Our target is a lipoyl-binding domain-containing protein from Acidisoma.

Here is its sequence: MDIELVMPVLGEEMEEGQMRTWVKSEGDAVEQGEVIAIISTPKLDMDLECPATGFLKTILVDEDETAAIGAVLAIIETEDEDDAEREAPEQDDEA

And here is the minibinder we start from: SEEAAREMYFRILMQLAAMIIKRAFGEDEEGQERMVRRFEEAIRRRNLSAEELERRVIQLVREYRAVKREEGGDEEAYRAALREMLEEFMAQ

Here is the predicted structure of the unmutated complex.
Amino acid sequence: MDIELVMPVLGEEMEEGQMRTWVKSEGDAVEQGEVIAIISTPKLDMDLECPATGFLKTILVDEDETAAIGAVLAIIETEDEDDAEREAPEQDDEA
Amino acid sequence: SEEAAREMYFRILMQLAAMIIKRAFGEDEEGQERMVRRFEEAIRRRNLSAEELERRVIQLVREYRAVKREEGGDEEAYRAALREMLEEFMAQ
């Protein structure tokens, strides 16, 4: 199952961010919550955490490119629906 | 489902195309809008499956990166190369 990794909301007045560094490469295994990239903004750099466990399948926005909030940065392939389904009940939870 | 996946990959392809079109047309907003509509129409009329749309996304990423690697610093030549790449992509 393929899941979109999108540019997250970056703060008030920020409409886009720059992909500074991909910490993972296409084909790498990734886990939910794992930092997989660093986004640069005028205020600060932010860690981008993977939204699901699986594999980083395709990078769409490469290092040094800029993308608007909501743009798809990469595609994550999950091995099955475990991550998306295991906690479906509510939201969040901890933390 | 197949239909949800098709819609997902179609949306990704359109977002990627819009990013490239913005670079290819610069401040020509009307040209950007016309090219986006042409691109969308070209993709829709092929009735591609989700798998085919995914392959076209990967293809567009690769073609775009190839143009970026070959650019020689002349902004107008770069934009023209992007527009040509978009035209060829739409024709396939």

Every structure and binding effect that follows is computed, and none is measured.

## Design 1

We begin with E33R, E54S and E63L. The binder's Glu54, on helix 3, forms a salt bridge with target Lys57 but also sits near the like charge of target Asp2. Its Glu33 and Glu63 make no lasting contact.

Relative to the start, the predicted interaction is neither stronger nor weaker, so the start remains the current lead. Ser54 only grazes target Lys57, and binder Lys68 gains a salt bridge to target Asp62. Losing an attraction and a repulsion together may roughly cancel.

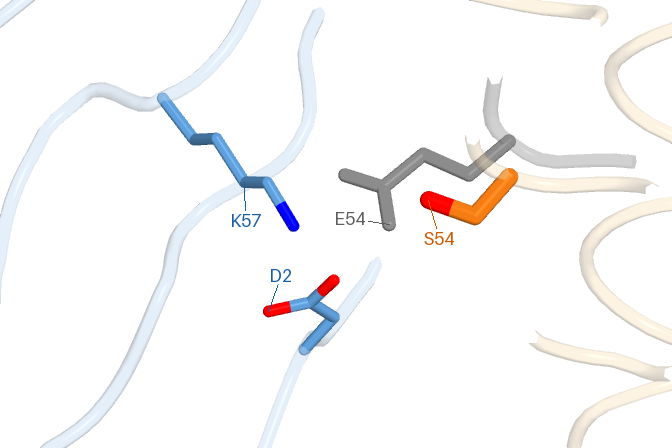
E54S beside target Asp2 and Lys57, with the old side chain gray, the new one orange and target residues blue. In every panel, a dashed line is a polar contact in that particular model; the text follows the consensus of the predictions, so the two can differ.

## Design 2

Next come Y9Q, V57F and V61L. Binder Tyr9, on helix 1, hydrogen-bonds to target Asp2 and rests against it and Ile75. On helix 3, binder Val61 presses on target Leu60, which binder Val57 just brushes.

The set is a large predicted loss for binding, and no reliable bound structure emerges. Perhaps glutamine cannot replace the ring's packing, or the bulkier side chains crowd target Leu60.

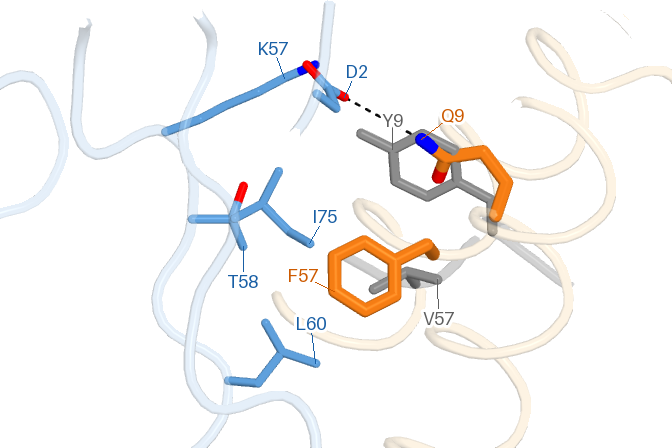
Y9Q and V57F with target Asp2, Leu60 and Ile75.

## Design 3

Now take Y9V, L16F and I58V. Binder Tyr9 meets target Asp2 and Ile75, while binder Leu16 and Ile58 skim target Leu60 and Thr58, respectively.

Against the current lead, this variant ranks far lower for predicted binding and cannot be placed with confidence. Valine has neither tyrosine's reach nor its hydroxyl, a plausible cause, though the other mutations may contribute.

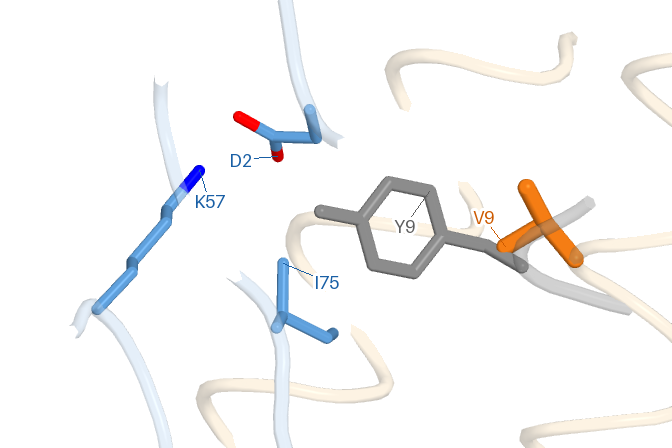
Y9V with target Asp2, Lys57 and Ile75.

## Design 4

R11H, R65Y and K68N replace binder residues that form salt bridges with target Glu4, Asp62 and Glu65, respectively. Arg65 also hydrogen-bonds to the target backbone at Ile59.

The computed verdict: probably a much worse binder. Its position on the target is uncertain, but stripping positive charge from a face that meets so many carboxylates is a likely reason.

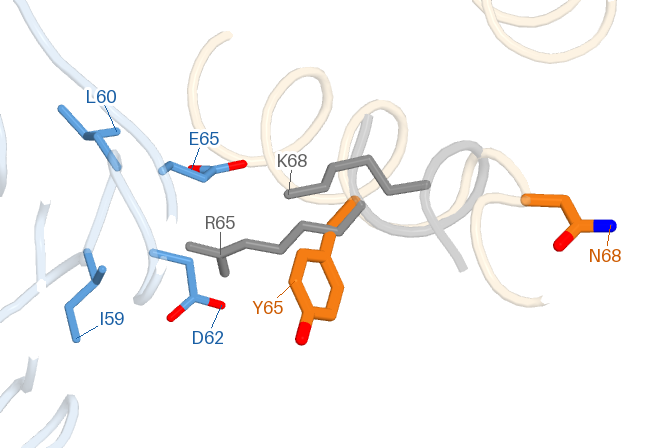
R65Y and K68N, laid onto the earlier design's pose, with target Ile59, Asp62 and Glu65.

## Design 5

Consider M19V, Y64F and K68N. Binder Met19 lies against target Val61. Target Glu65 pairs with binder Lys68 and lightly touches binder Tyr64.

With these in place, predicted binding falls sharply, leaving no dependable complex to inspect. The shorter valine may miss its partner, and neutral asparagine cannot keep a salt bridge.

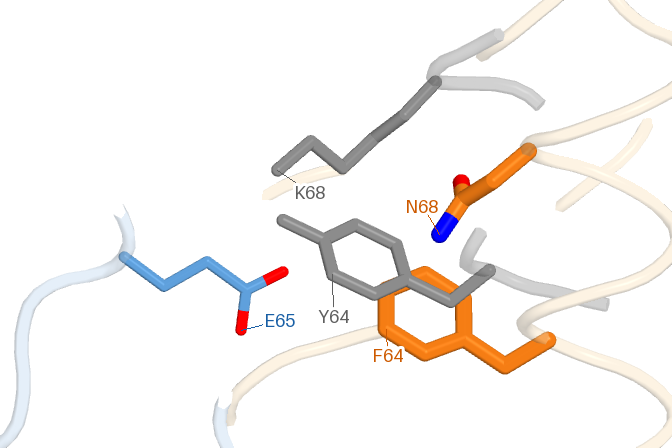
K68N and Y64F beside target Glu65.

## Design 6

I58Y and Y64K both sit on helix 3, where the binder's Ile58 hardly reaches target Thr58 and its Tyr64 hardly reaches target Glu65.

If these are made, binding is expected to be better, and this becomes the current lead. Tyr58 packs against target Thr58 and hydrogen-bonds to it. Lys64 forms salt bridges with target Asp62 and Glu65, lies along the latter, and hydrogen-bonds to the backbone of target Leu60. A flexible, positive side chain seems well suited to this cluster of oxygens, although either mutation could supply the gain.

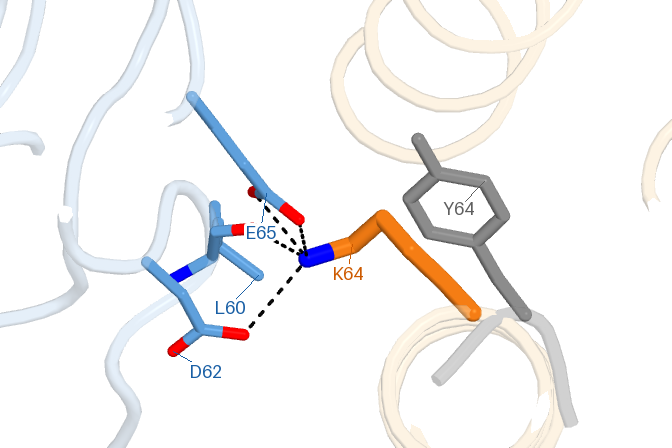
Y64K with target Leu60, Asp62 and Glu65.

## Design 7

Carrying Tyr58 and Lys64 forward, we come to Y9W, V61M and R65Y. Binder Tyr9 bonds to target Asp2, and binder Val61 covers target Leu60. Binder Arg65 now bridges target Glu26 and Asp62 while holding the Ile59 backbone.

Relative to the current lead, the modelled interaction is much weaker, with no clear docking arrangement. Larger side chains may not fit, and tyrosine cannot supply arginine's charge.

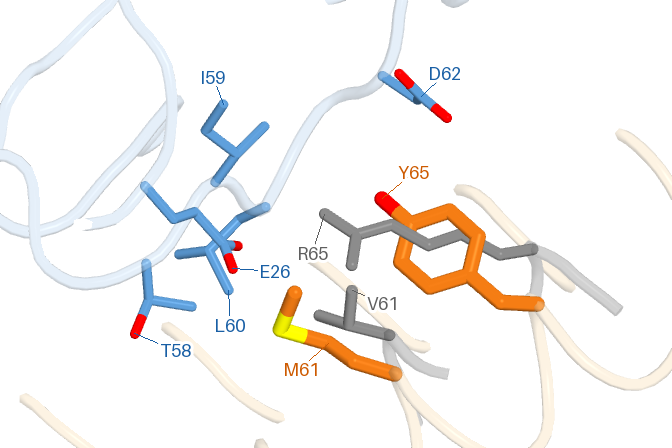
R65Y and V61M with target Glu26, Ile59, Leu60 and Asp62.

## Design 8

Here we have Y9V, Q15V and R65F. The binder's Tyr9 and Arg65 hold the partners we just met. Its Gln15 nestles against target Ala71 and Val72, hydrogen-bonding to the Val72 backbone.

Together they are a heavy loss for computed binding, and the binder's placement is unresolved. None of the new side chains can hydrogen-bond, which may leave polar target groups without partners.

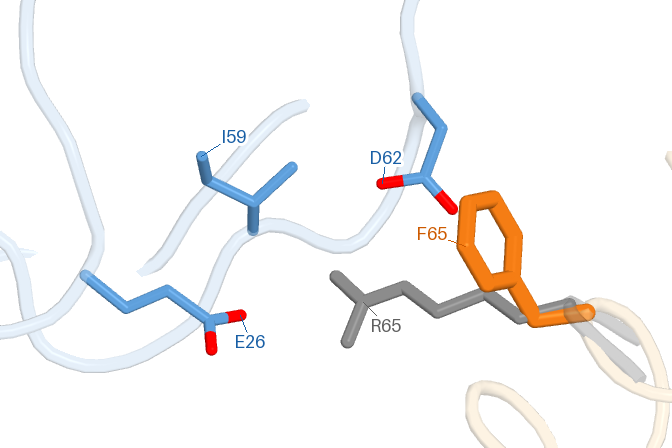
R65F, superimposed on the earlier design's pose, with target Glu26, Ile59 and Asp62.

## Design 9

Now for M8N, V57K and K64F. Binder Met8 lies across target Asp2 and Glu4, binder Val57 brushes target Leu60, and binder Lys64 links target Asp62, Glu65 and the Leu60 backbone.

Compared with the current lead, this variant ranks far lower for predicted binding. Its contacts cannot be trusted, but moving a positive charge from an acidic patch to the edge of a hydrophobic one looks costly.

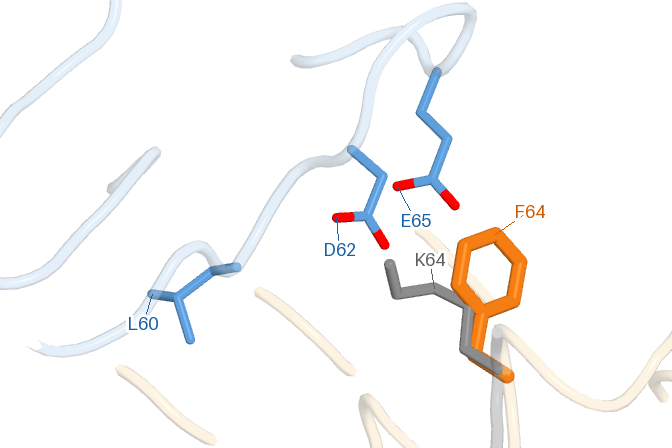
K64F, laid onto the earlier design's pose, with target Leu60, Asp62 and Glu65.

## Design 10

This design combines K22N, K64I and R65Y. Binder Lys22 only skims target Glu16, while binder Lys64 and Arg65 converge on target Asp62.

The prediction: probably a far worse binder, with no settled bound position. Every mutation removes a positive charge, and leaving target Asp62 unpaired may matter most.

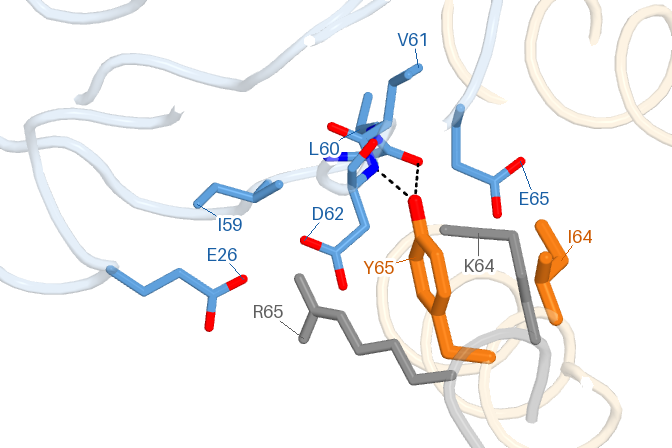
R65Y and K64I with target Glu26, Asp62 and Glu65.

## Design 11

What about Y9N, K64G and K68G? Binder Tyr9 bonds to target Asp2, binder Lys64 bridges target Asp62 and Glu65, and binder Lys68 now just grazes target Glu63, Asp64 and Glu65.

With these in place, modelled binding drops steeply, and no convincing complex appears. Besides removing side chains, the glycines could loosen helix 3.

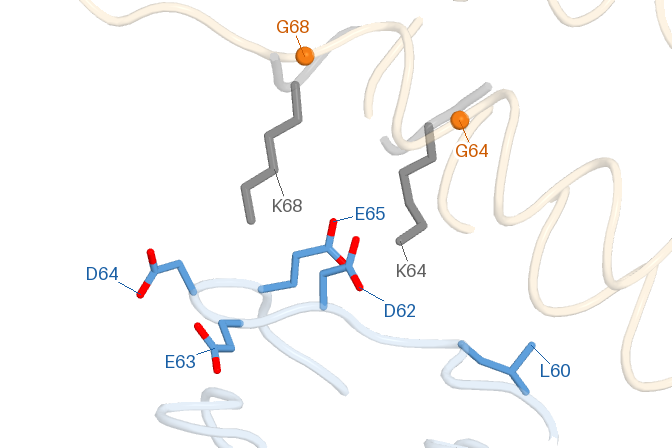
K64G and K68G with target Leu60 and Asp62 through Glu65.

## Design 12

Next are R65H and K68R. Binder Arg65 engages target Glu26, Asp62 and the Ile59 backbone, whereas binder Lys68 sits at the fringe, near target Glu63 through Glu65.

If both are made, binding is predicted to be much poorer. His65 still touches and hydrogen-bonds to target Asp62, but the salt bridges and backbone bond are gone, and Arg68 finds no stable partner. This suggests that position 65 needs arginine's length and charge.

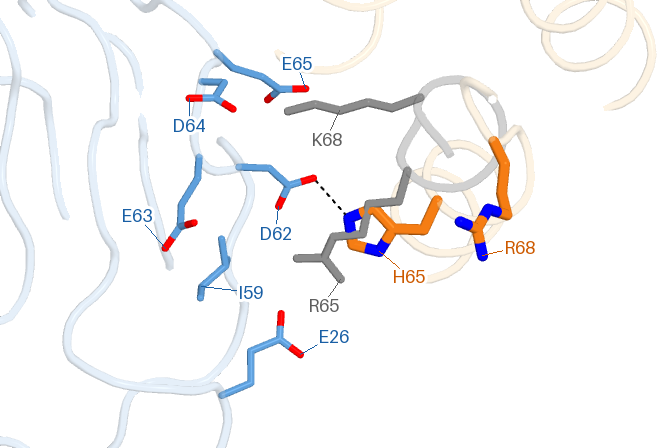
R65H and K68R with target Glu26, Ile59, Asp62 and Glu65.

## Design 13

We turn to M8Q, R11K and R65G. Binder Met8 rests on target Asp2 and Glu4, binder Arg11 pairs with that same Glu4, and binder Arg65 with target Glu26 and Asp62.

Relative to the current lead, these make the computed interaction far weaker and its geometry uncertain. Losing the Arg65 side chain could be enough, so we learn little about the milder swaps.

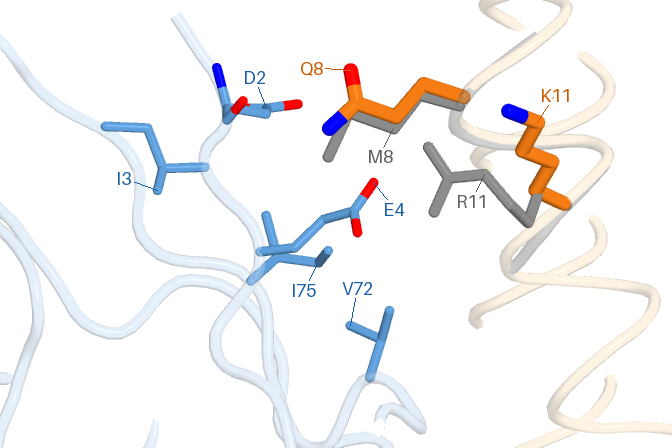
M8Q and R11K, overlaid on the earlier design's pose, with target Asp2, Glu4, Val72 and Ile75.

## Design 14

Take K22E, V61I and R65M. Binder Lys22 grazes target Glu16, binder Val61 meets target Leu60, and binder Arg65 spans target Glu26 and Asp62.

The combination is a major predicted loss for binding, without a trustworthy structure. Methionine is long but neutral, and the added glutamate may be repelled by the acidic target.

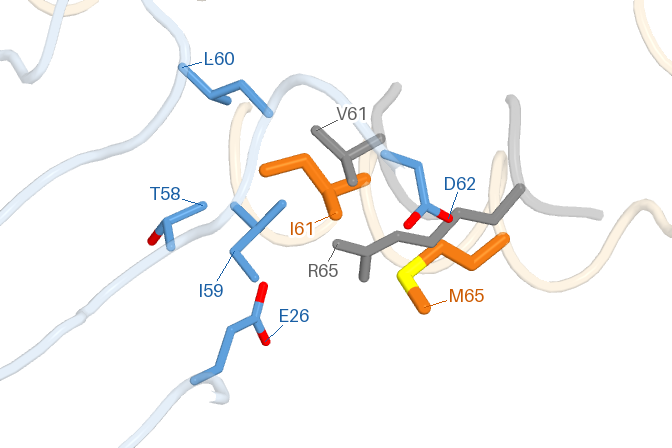
V61I and R65M with target Glu26, Leu60 and Asp62.

## Design 15

Now come I12V, Y58L and V61G. Binder Ile12 sits among target Leu60, Val72 and Ile75. Binder Tyr58 bonds to target Thr58, and binder Val61 leans on target Leu60.

Set against the current lead, the variant ranks much lower for modelled binding. Val12 no longer reaches target Ile75, Leu58 keeps its packing but loses the hydrogen bond, and Gly61 lets go of target Leu60. Thinner hydrophobic packing is the likely cost.

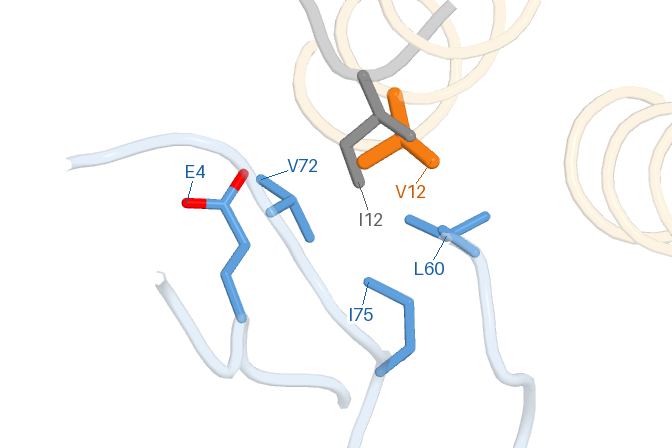
I12V with target Leu60, Val72 and Ile75.

## Design 16

Here the mutations are E3R, Y58I and E75R. The binder's Glu3, on helix 1, and Glu75, on helix 4, have no persistent target contact. Its Tyr58 packs and hydrogen-bonds at target Thr58.

The computed verdict: probably a better binder, and it becomes the current lead. The restored Ile58 hardly meets target Thr58, and neither new arginine holds the target, but binder Arg23 gains packing and a salt bridge with target Glu65. Contacts at the mutated sites don't explain the gain; a more positive binder may simply suit this acidic target. Tyr58 appears dispensable, hinting that Lys64 drove the earlier improvement.

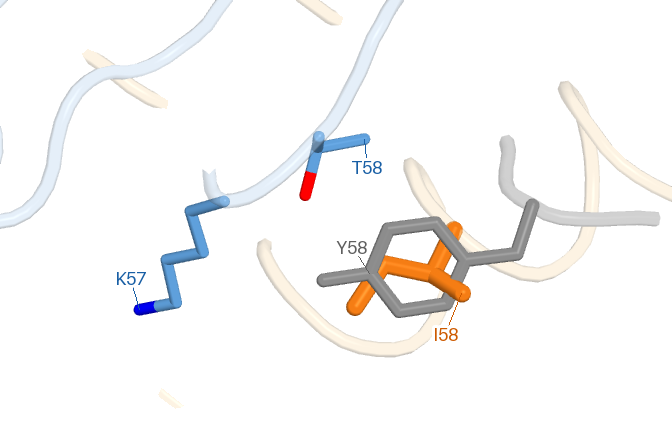
Y58I beside target Lys57 and Thr58.

## Design 17

On that background come M19F, E33R and K64Y. Binder Met19 touches target Val61, binder Glu33 has no regular partner on the target, and binder Lys64 holds target Asp62, Glu65 and the Leu60 backbone.

With these in place, predicted binding falls a long way. Phe19 shifts onto target Glu65, which also hydrogen-bonds to Tyr64 and pairs with binder Lys68. Meanwhile, binder Arg23 loses that glutamate, binder Val61 loses target Leu60, and Arg33 stays unengaged. The rings seem to disrupt a network that their new contacts cannot replace.

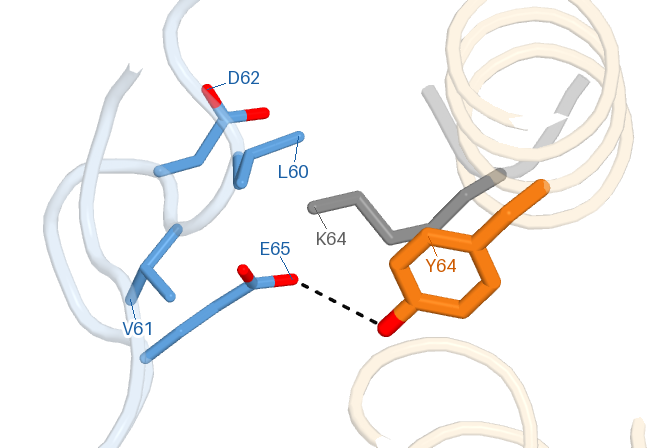
K64Y with target Leu60, Val61, Asp62 and Glu65.

## Design 18

Consider R23K, E54L and R62Q. Binder Arg23 pairs with target Glu65, binder Glu54 bridges to target Lys57 while close to target Asp2, and binder Arg62 makes no sustained contact.

If these are made, binding is expected to be better, and all three are kept. Lys23 preserves the packing and salt bridge, Gln62 stays clear, and Leu54 lightly touches target Asp2, Lys57 and Ile75. Binder Tyr9 loses its packing against that Ile75. Relieving repulsion near target Asp2 may help, but the design with Ser54 did that too and came out level, so leucine's nonpolar bulk or the accompanying mutations may matter.

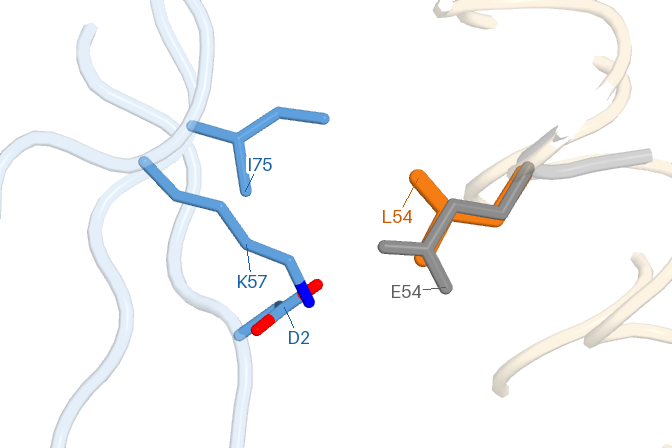
E54L with target Asp2, Lys57 and Ile75.

## What the target wants

Design 18 is the overall best, predicted to bind far better than the start and in a confidently modelled complex. It carries E3R, R23K, E54L, R62Q, Y64K and E75R.

Here is its sequence: SERAAREMYFRILMQLAAMIIKKAFGEDEEGQERMVRRFEEAIRRRNLSAEELLRRVIQLVQEKRAVKREEGGDREAYRAALREMLEEFMAQ

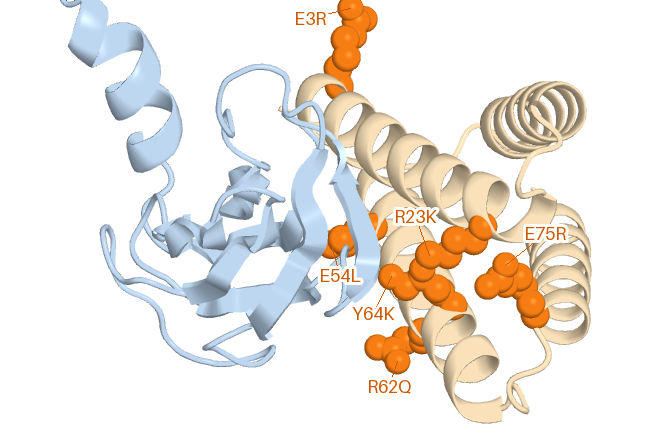
The whole final complex, with the target pale blue, the binder pale orange and side chains that differ from the start as orange spheres.

Because mutations always come in groups here, the lessons for single positions are inferences. The predictions favor a well-filled hydrophobic centre: binder Ile12 against target Leu60, Val72 and Ile75, binder Val61 against target Leu60, and binder Met19 against target Val61. Along helix 1, they favor Met8 lying over target Asp2 and Glu4, Tyr9 hydrogen-bonding to target Asp2, and Gln15 bonding to the backbone of target Val72.

Around that centre, they favor long, positive side chains. Binder Lys64 and Arg65 together engage target Glu26, Asp62, Glu65 and the nearby backbone, while binder Arg11 and a lysine or arginine at 23 pair with target Glu4 and Glu65, respectively. Fewer glutamates elsewhere on the binder also seem helpful.

What they disfavor are designs that put aromatic or other neutral residues in place of the binder's Lys64 or Arg65, replace its Tyr9, or shrink or crowd the hydrophobic centre.